The target is a response regulator receiver domain-containing protein from Cnuella takakiae.

Target sequence: MLILIVDDNSTELAITDMLLKERLPGVQTLHATNGCEMLNLLDSSSASIGKLPDLILVELYLPNFDGWQAVQNLRDRPTFKELPVAFYSRTKNPKNYLLASRLNTPLFMKGDRLIDHAKSINNLVNWYSGLVTVGDLDNK

Starting minibinder sequence: QKLSDFSEEEQKNARLMAFNLINAVNGGSPSEEMSREEKLRIIAEQILEYIDDEELRLRVILAVAEMMPDDAEEFRKILEELQ

Backbone model:
Amino acid sequence: MLILIVDDNSTELAITDMLLKERLPGVQTLHATNGCEMLNLLDSSSASIGKLPDLILVELYLPNFDGWQAVQNLRDRPTFKELPVAFYSRTKNPKNYLLASRLNTPLFMKGDRLIDHAKSINNLVNWYSGLVTVGDLDNK
Amino acid sequence: QKLSDFSEEEQKNARLMAFNLINAVNGGSPSEEMSREEKLRIIAEQILEYIDDEELRLRVILAVAEMMPDDAEEFRKILEELQ
Repeated sequence: MLILIVDDNSTELAITDMLLKERLPGVQTLHATNGCEMLNLLDSSSASIGKLPDLILVELYLPNFDGWQAVQNLRDRPTFKELPVAFYSRTKNPKNYLLASRLNTPLFMKGDRLIDHAKSINNLVNWYSGLVTVGDLDNK
Repeated sequence: QKLSDFSEEEQKNARLMAFNLINAVNGGSPSEEMSREEKLRIIAEQILEYIDDEELRLRVILAVAEMMPDDAEEFRKILEELQ
């Protein structure tokens, strides 16, 4: 399983990476610090390696090319529009959860403590598992 | 009317909106934890304030009730109170 993490905060990126590897032993990760770097990684993977990430995690607050723009660009590209994407951010603003819905994208909160981060990562992984394992796990 | 009466795309969209509204009230630290009724009221208020389209509003209400079946009756009562 390959997950692309898009976050410009190196501490947050390291924590997210660690928690994903604890929850999903053997998961591989790619890192990008903005929407432009994200698209460059996807273009090079699509063209040369033929392997795309199974999941993209995007921080909302990124410099210059923010998470909203990053996901909009993914949705506008036929090759990438069906890639599973989730926002993973510290936002506590309820409006952002409705805005994420308009981009057909779930939003998970990072939380203030390490245990809250871990809980959110677990919920995010369970959501992703529902996408791929489908209908035989309905009541979660 | 049931959520299953709508197209698959409409159902997916409503379920995602409901899922994100529920995520919004379930986030945060334990010291800031809200009661079940407070969470339902916030979800209802967000739907009524930020979703103008009547059909979309209905689909999201149905999706929330589907995702929280034990709370569905109370949720509907709160919605009636706020309207």

All structures and mutation effects here come from computational prediction of the interface, not from measurement.

What happens when the binder's asparagine 20, in helix 1, is changed to glycine and its loop serine 29 to valine?

Predicted binding is greatly reduced. Asn20 hydrogen-bonds to the target's Ser101 and the backbone of Tyr97, Thr105 and Leu107, whereas Ser29 only grazes target Asp116. The variant cannot be placed reliably. Losing those bonds is the likelier cause, though this step does not separate the mutations.

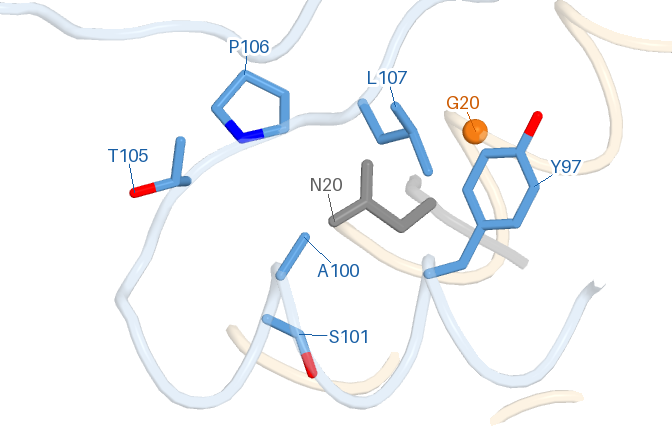
Asparagine 20 (old side chain, gray) to glycine (new, orange), with target residues including Tyr97, Ser101, Thr105 and Leu107 in blue. These views use one predicted model apiece and draw its polar contacts as dashes; the discussion ignores those that don't recur across predictions.

How does the binder fare with alanine 24 changed to tyrosine and asparagine 26 to aspartate, both in helix 1?

It outperforms the starting design in silico and becomes the parent sequence. Ala24 touches only target Tyr97, while Tyr24 also reaches Lys92, Pro94 and Met109. Position 26, previously without a steady partner, now brushes target Lys119. The binder shifts, and its Asn23 trades contact with target Tyr97 for Phe108. The ring's broader coverage plausibly explains the gain, but Asp26 may contribute.

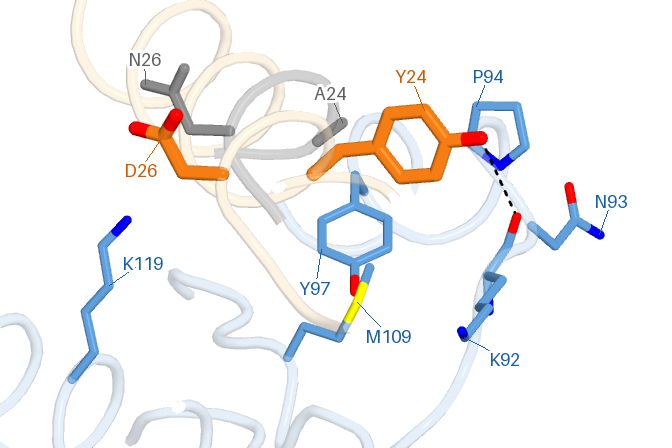
Alanine 24 to tyrosine and asparagine 26 to aspartate, with target Lys92, Pro94, Tyr97, Met109 and Lys119.

What follows from changing asparagine 20 to aspartate and asparagine 23, a helical turn away, to leucine?

The pair is predicted to be severely damaging, leaving no dependable binding arrangement. Both asparagines hydrogen-bond to target backbone, Asn23 at Leu107. An amide can both donate and accept hydrogen bonds, but aspartate's side chain only accepts and leucine's does neither, so either mutation could be responsible.

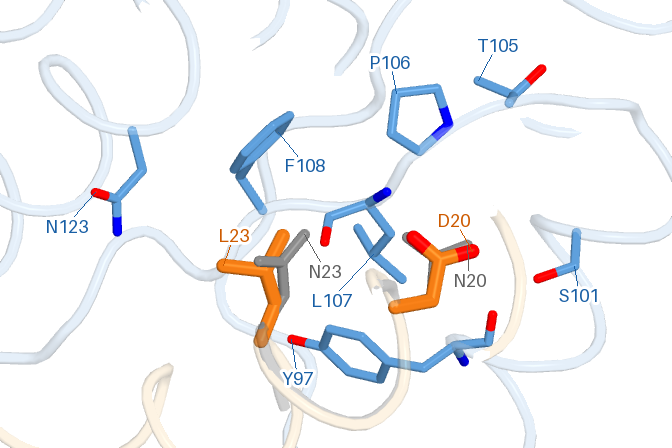
Asparagine 20 to aspartate and asparagine 23 to leucine, overlaid on the parent sequence's pose beside target Tyr97, Ser101, Leu107 and Phe108.

What does changing asparagine 23 to aspartate do alone?

It sharply reduces predicted binding. Asn23 bonds to the target's Leu107 backbone and rests against Phe108, but the variant has no trustworthy placement. Since the two side chains are nearly the same shape, the lost donor or the added negative charge is probably to blame.

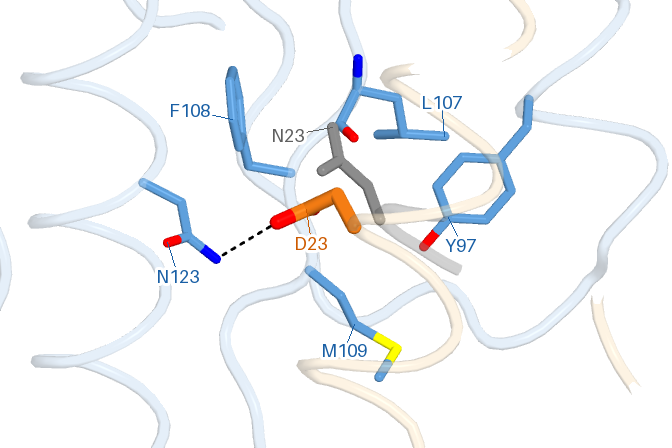
Asparagine 23 to aspartate, with target Leu107, Phe108 and their neighbors.

How does changing leucine 16 to histidine, earlier in helix 1, affect the design?

The variant underperforms the parent sequence in silico. Leu16 lies against target Ser101, Asn104, Thr105 and Pro106. His16 keeps the first two contacts and hydrogen-bonds through its backbone to Ser101, but loses the others. Binder Lys39 also comes near the like-charged target Lys119. Nonpolar leucine seems to fit this patch better than a flat, polar ring.

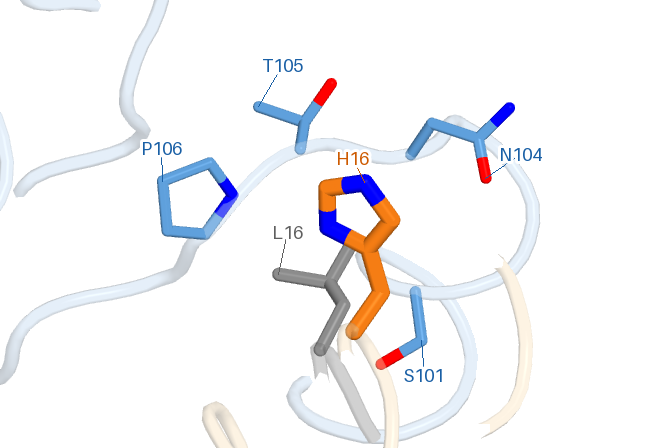
Leucine 16 to histidine, with target Ser101, Asn104, Thr105 and Pro106.

What if asparagine 20 goes to glycine with no accompanying mutation?

Predicted binding falls steeply, and the binder finds no reliable position. Glycine has no side chain to make Asn20's hydrogen bonds or its contacts with target Tyr97 and Pro106, and it may also loosen the helix. This mutation needs no change at position 29 to do harm.

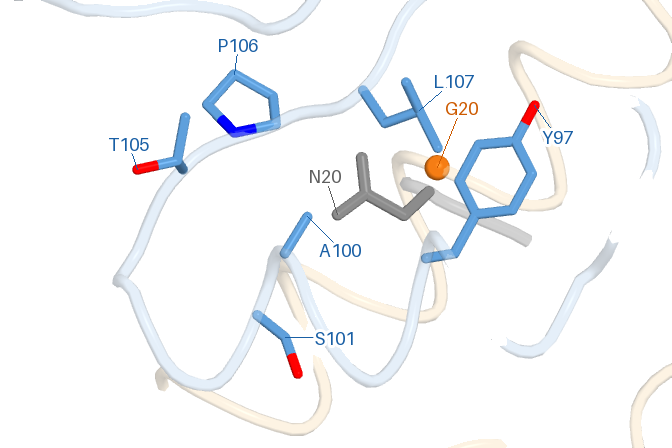
Asparagine 20 to glycine, with target Tyr97, Ser101, Thr105, Pro106 and Leu107.

What is the effect of changing asparagine 13 to serine in helix 1?

Predicted binding is essentially unchanged, and the mutation is not carried forward. Asn13 only skims target Ser101, and the shorter serine makes no consistent contact, so there is apparently little to lose.

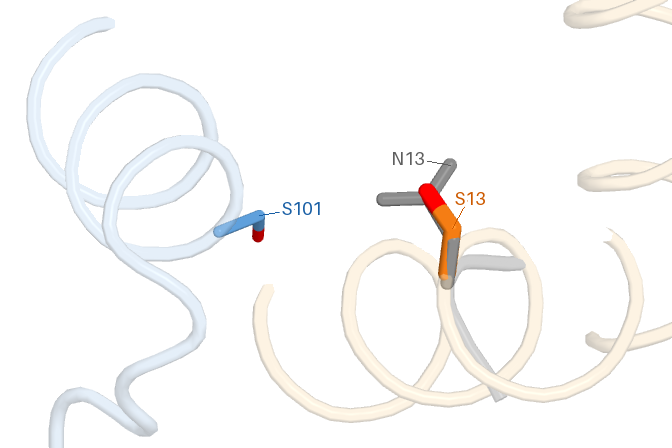
Asparagine 13 to serine, with target Ser101.

What comes of changing asparagine 23 to tryptophan along with serine 29 to arginine?

This step is predicted to be highly damaging, and no convincing complex emerges. Tryptophan replaces the small amide that bonds to target Leu107 with a bulky ring. Ser29 only lightly contacts target Asp112 and Asp116, so position 23 is the stronger suspect, although arginine's own effect is unknown.

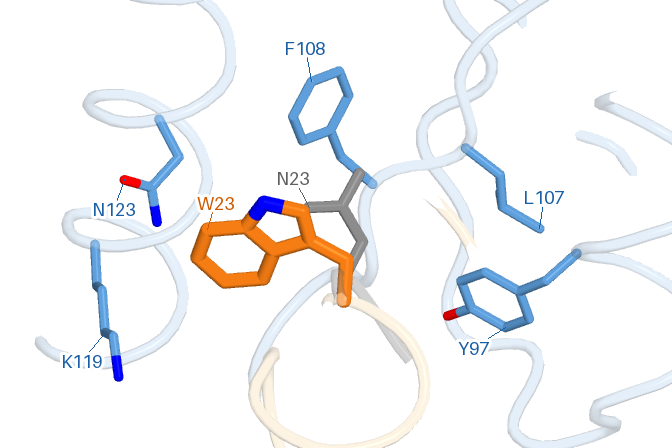
Asparagine 23 to tryptophan, with target Tyr97, Leu107, Phe108, Lys119 and Asn123.

How does the design respond to changing asparagine 23 to tyrosine?

It underperforms badly in silico. Tyr23 touches target Tyr97, Phe108, Met109 and Asn123, and hydrogen-bonds to Ser120 and the Met109 backbone. However, the bond to Leu107 disappears, binder Asn20 loses target Pro106, and binder Tyr24 loses target Lys92 and Met109. The new contacts appear not to repay the lost bond and the disturbed neighbors.

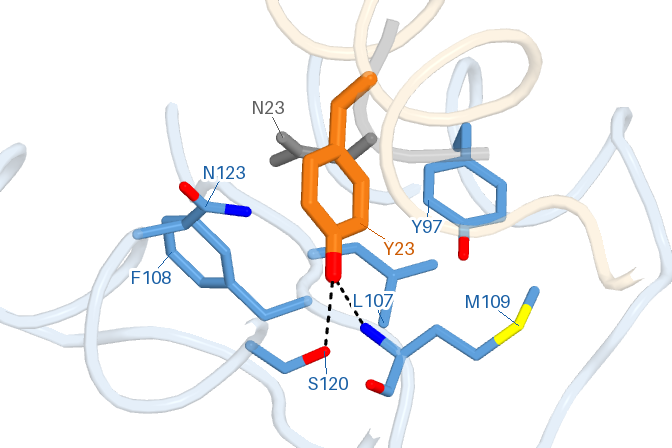
Asparagine 23 to tyrosine, with target Leu107, Phe108, Met109 and Ser120.

What results from changing asparagine 20 to glycine together with loop glycine 28 to isoleucine?

Predicted binding is reduced. In place of Asn20's hydrogen bonds, Gly20 has only a faint contact with target Tyr97. The binder shifts: its Leu16 loses target Thr105 and Pro106, its Met17 loses Ser101, and its Tyr50 gains Pro94. Ile28 settles against target Met109, which Gly28 hardly reaches, perhaps explaining why the loss is milder than with Gly20 alone.

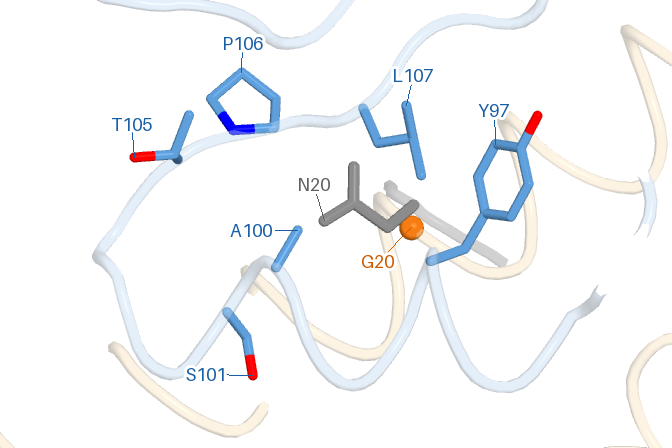
Asparagine 20 to glycine, shown among target Tyr97, Ser101, Thr105 and Pro106.

What about changing asparagine 23 to aspartate and, in helix 2, glutamine 46 to alanine?

Together they are predicted to be very damaging. Asp23 loses the bond to target Leu107 and makes only glancing contacts. Ala46 scarcely reaches target Pro94, where Gln46 sits snugly, and binder Tyr24 loses target Met109. Because Asp23 alone causes a large loss, alanine's share cannot be judged.

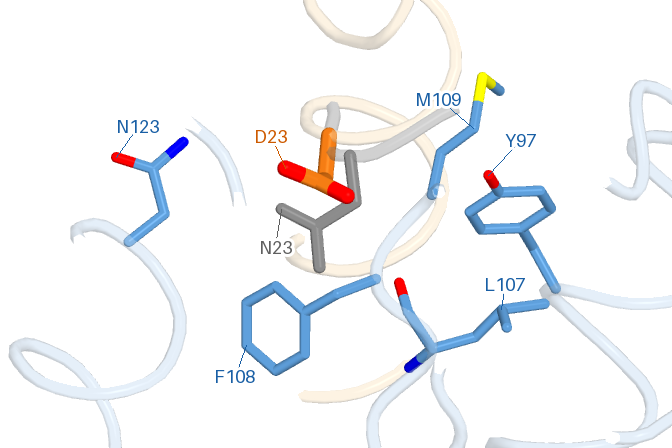
Asparagine 23 to aspartate, near target Tyr97, Leu107, Phe108 and Met109.

Within helix 1, what happens on changing phenylalanine 19 to methionine and tyrosine 24 to phenylalanine?

The pair is predicted to be tolerated, and the parent sequence stays as it is. Met19 retains target Pro106 and Trp127 but loses Phe108, while Phe24 retains target Lys92, Pro94 and Tyr97 but loses Met109. Large hydrophobic side chains seem to preserve enough contact, with tyrosine's hydroxyl apparently dispensable here.

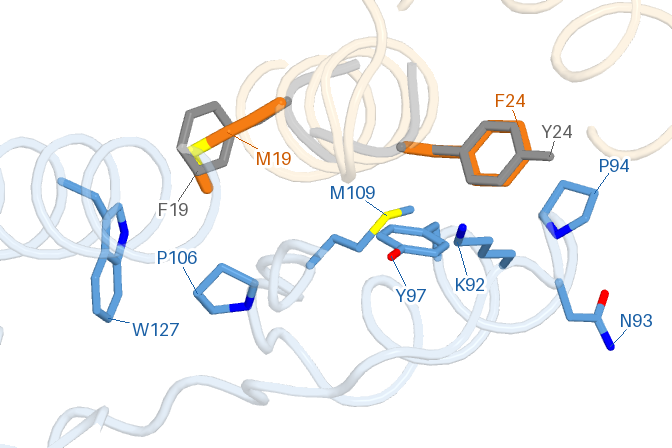
Tyrosine 24 to phenylalanine and phenylalanine 19 to methionine, with target Pro94, Tyr97, Pro106, Met109 and Trp127.

How does changing tyrosine 24 to glutamine and loop glutamate 32 to arginine turn out?

Predicted binding is much reduced. Gln24 still meets target Pro94 and Tyr97 but gives up Lys92 and Met109, and a new hydrogen bond from binder Ser29 to target Asp116 does not compensate. Position 32 has no steady contact either way, which points to the missing ring, though a longer-range charge effect remains possible.

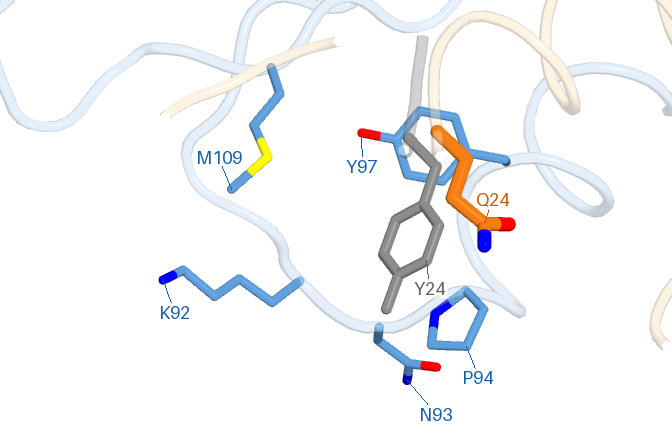
Tyrosine 24 to glutamine, with target Lys92, Pro94, Tyr97 and Met109.

What does changing glutamine 46 to valine do?

This mutation is predicted to be advantageous, and the variant becomes the parent sequence. Both side chains rest against target Pro94, so the contacts alone do not explain the gain. Compact, nonpolar valine may simply suit the proline ring better than flexible, polar glutamine.

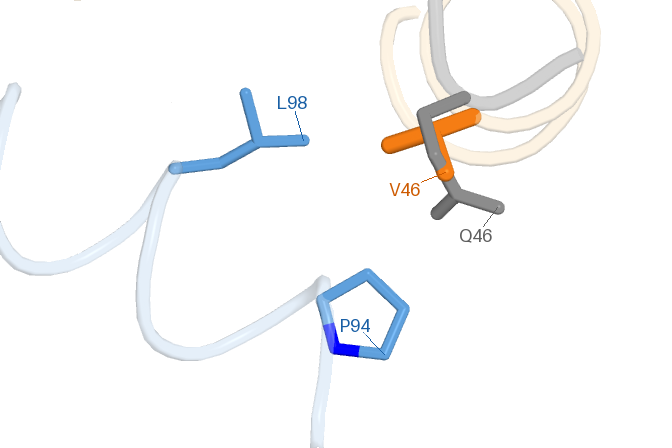
Glutamine 46 to valine, with target Pro94 and Leu98.

What if glycine 27, in the loop after helix 1, is changed to valine?

Predicted binding stays about level, so the mutation is not kept. Gly27 just grazes target Met109, whereas Val27 lies against both Met109 and Asp116. Binder Asp26 also gains a salt bridge with target Lys119 and a hydrogen bond to Asn123. Why these additions bring no benefit is unclear.

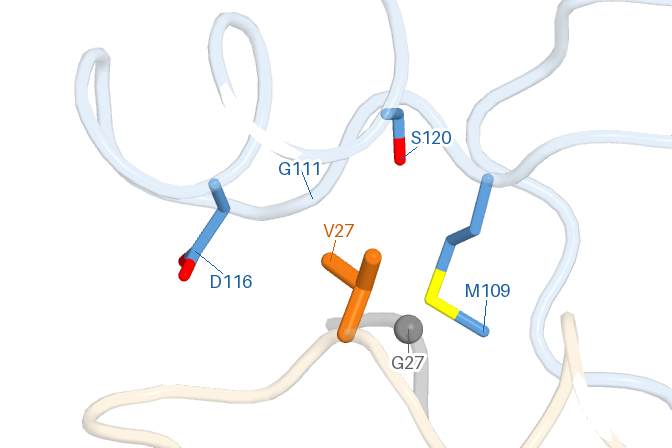
Glycine 27 to valine, with target Met109, Gly111, Asp116 and Ser120.

How does the binder fare with asparagine 20 changed to phenylalanine?

It heavily underperforms in silico and cannot be positioned with confidence. The ring cannot reproduce the amide's hydrogen bonds to target Ser101 and the nearby backbone, and it may be too large for the site.

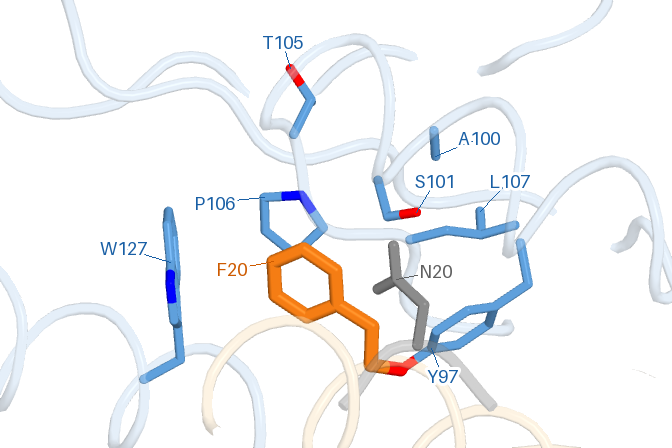
Asparagine 20 to phenylalanine, with target Tyr97, Ser101, Thr105, Leu107 and Trp127.

The best design overall carries alanine 24 to tyrosine, asparagine 26 to aspartate and glutamine 46 to valine. It far outperforms the start in silico, with a confidently predicted interface.

Final sequence: QKLSDFSEEEQKNARLMAFNLINYVDGGSPSEEMSREEKLRIIAEVILEYIDDEELRLRVILAVAEMMPDDAEEFRKILEELQ

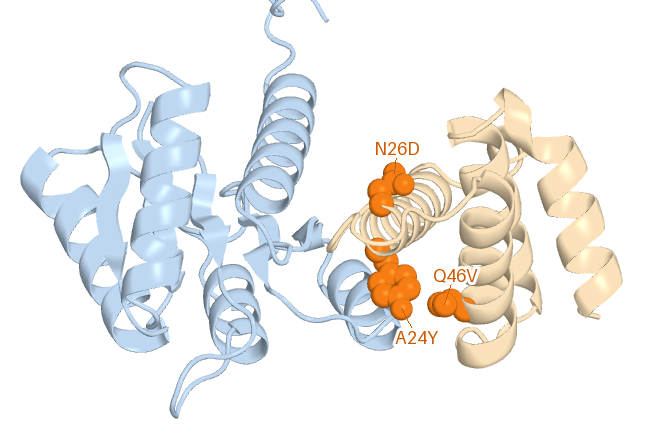
The final complex, with the target pale blue, the binder pale orange and side chains that differ from the start as orange spheres.

Against this target, the predictions favor asparagines at binder positions 20 and 23, where small amides hydrogen-bond to the target's backbone. They favor an aromatic ring at 24, against target Lys92, Pro94 and Tyr97. Around these, they prefer leucine to histidine at 16 and valine to glutamine at 46, and appear to accept phenylalanine or methionine at 19. Binder Leu21, Tyr50 and Ile51 cover target Leu98 but are untested, and Asp26, whose backbone bonds to target Lys119 in the final design, is never assessed alone. The predictions argue against a polar, ringless glutamine at 24 and, above all, against trading either key asparagine for glycine, a negative charge or a bulky side chain, even one that makes new contacts.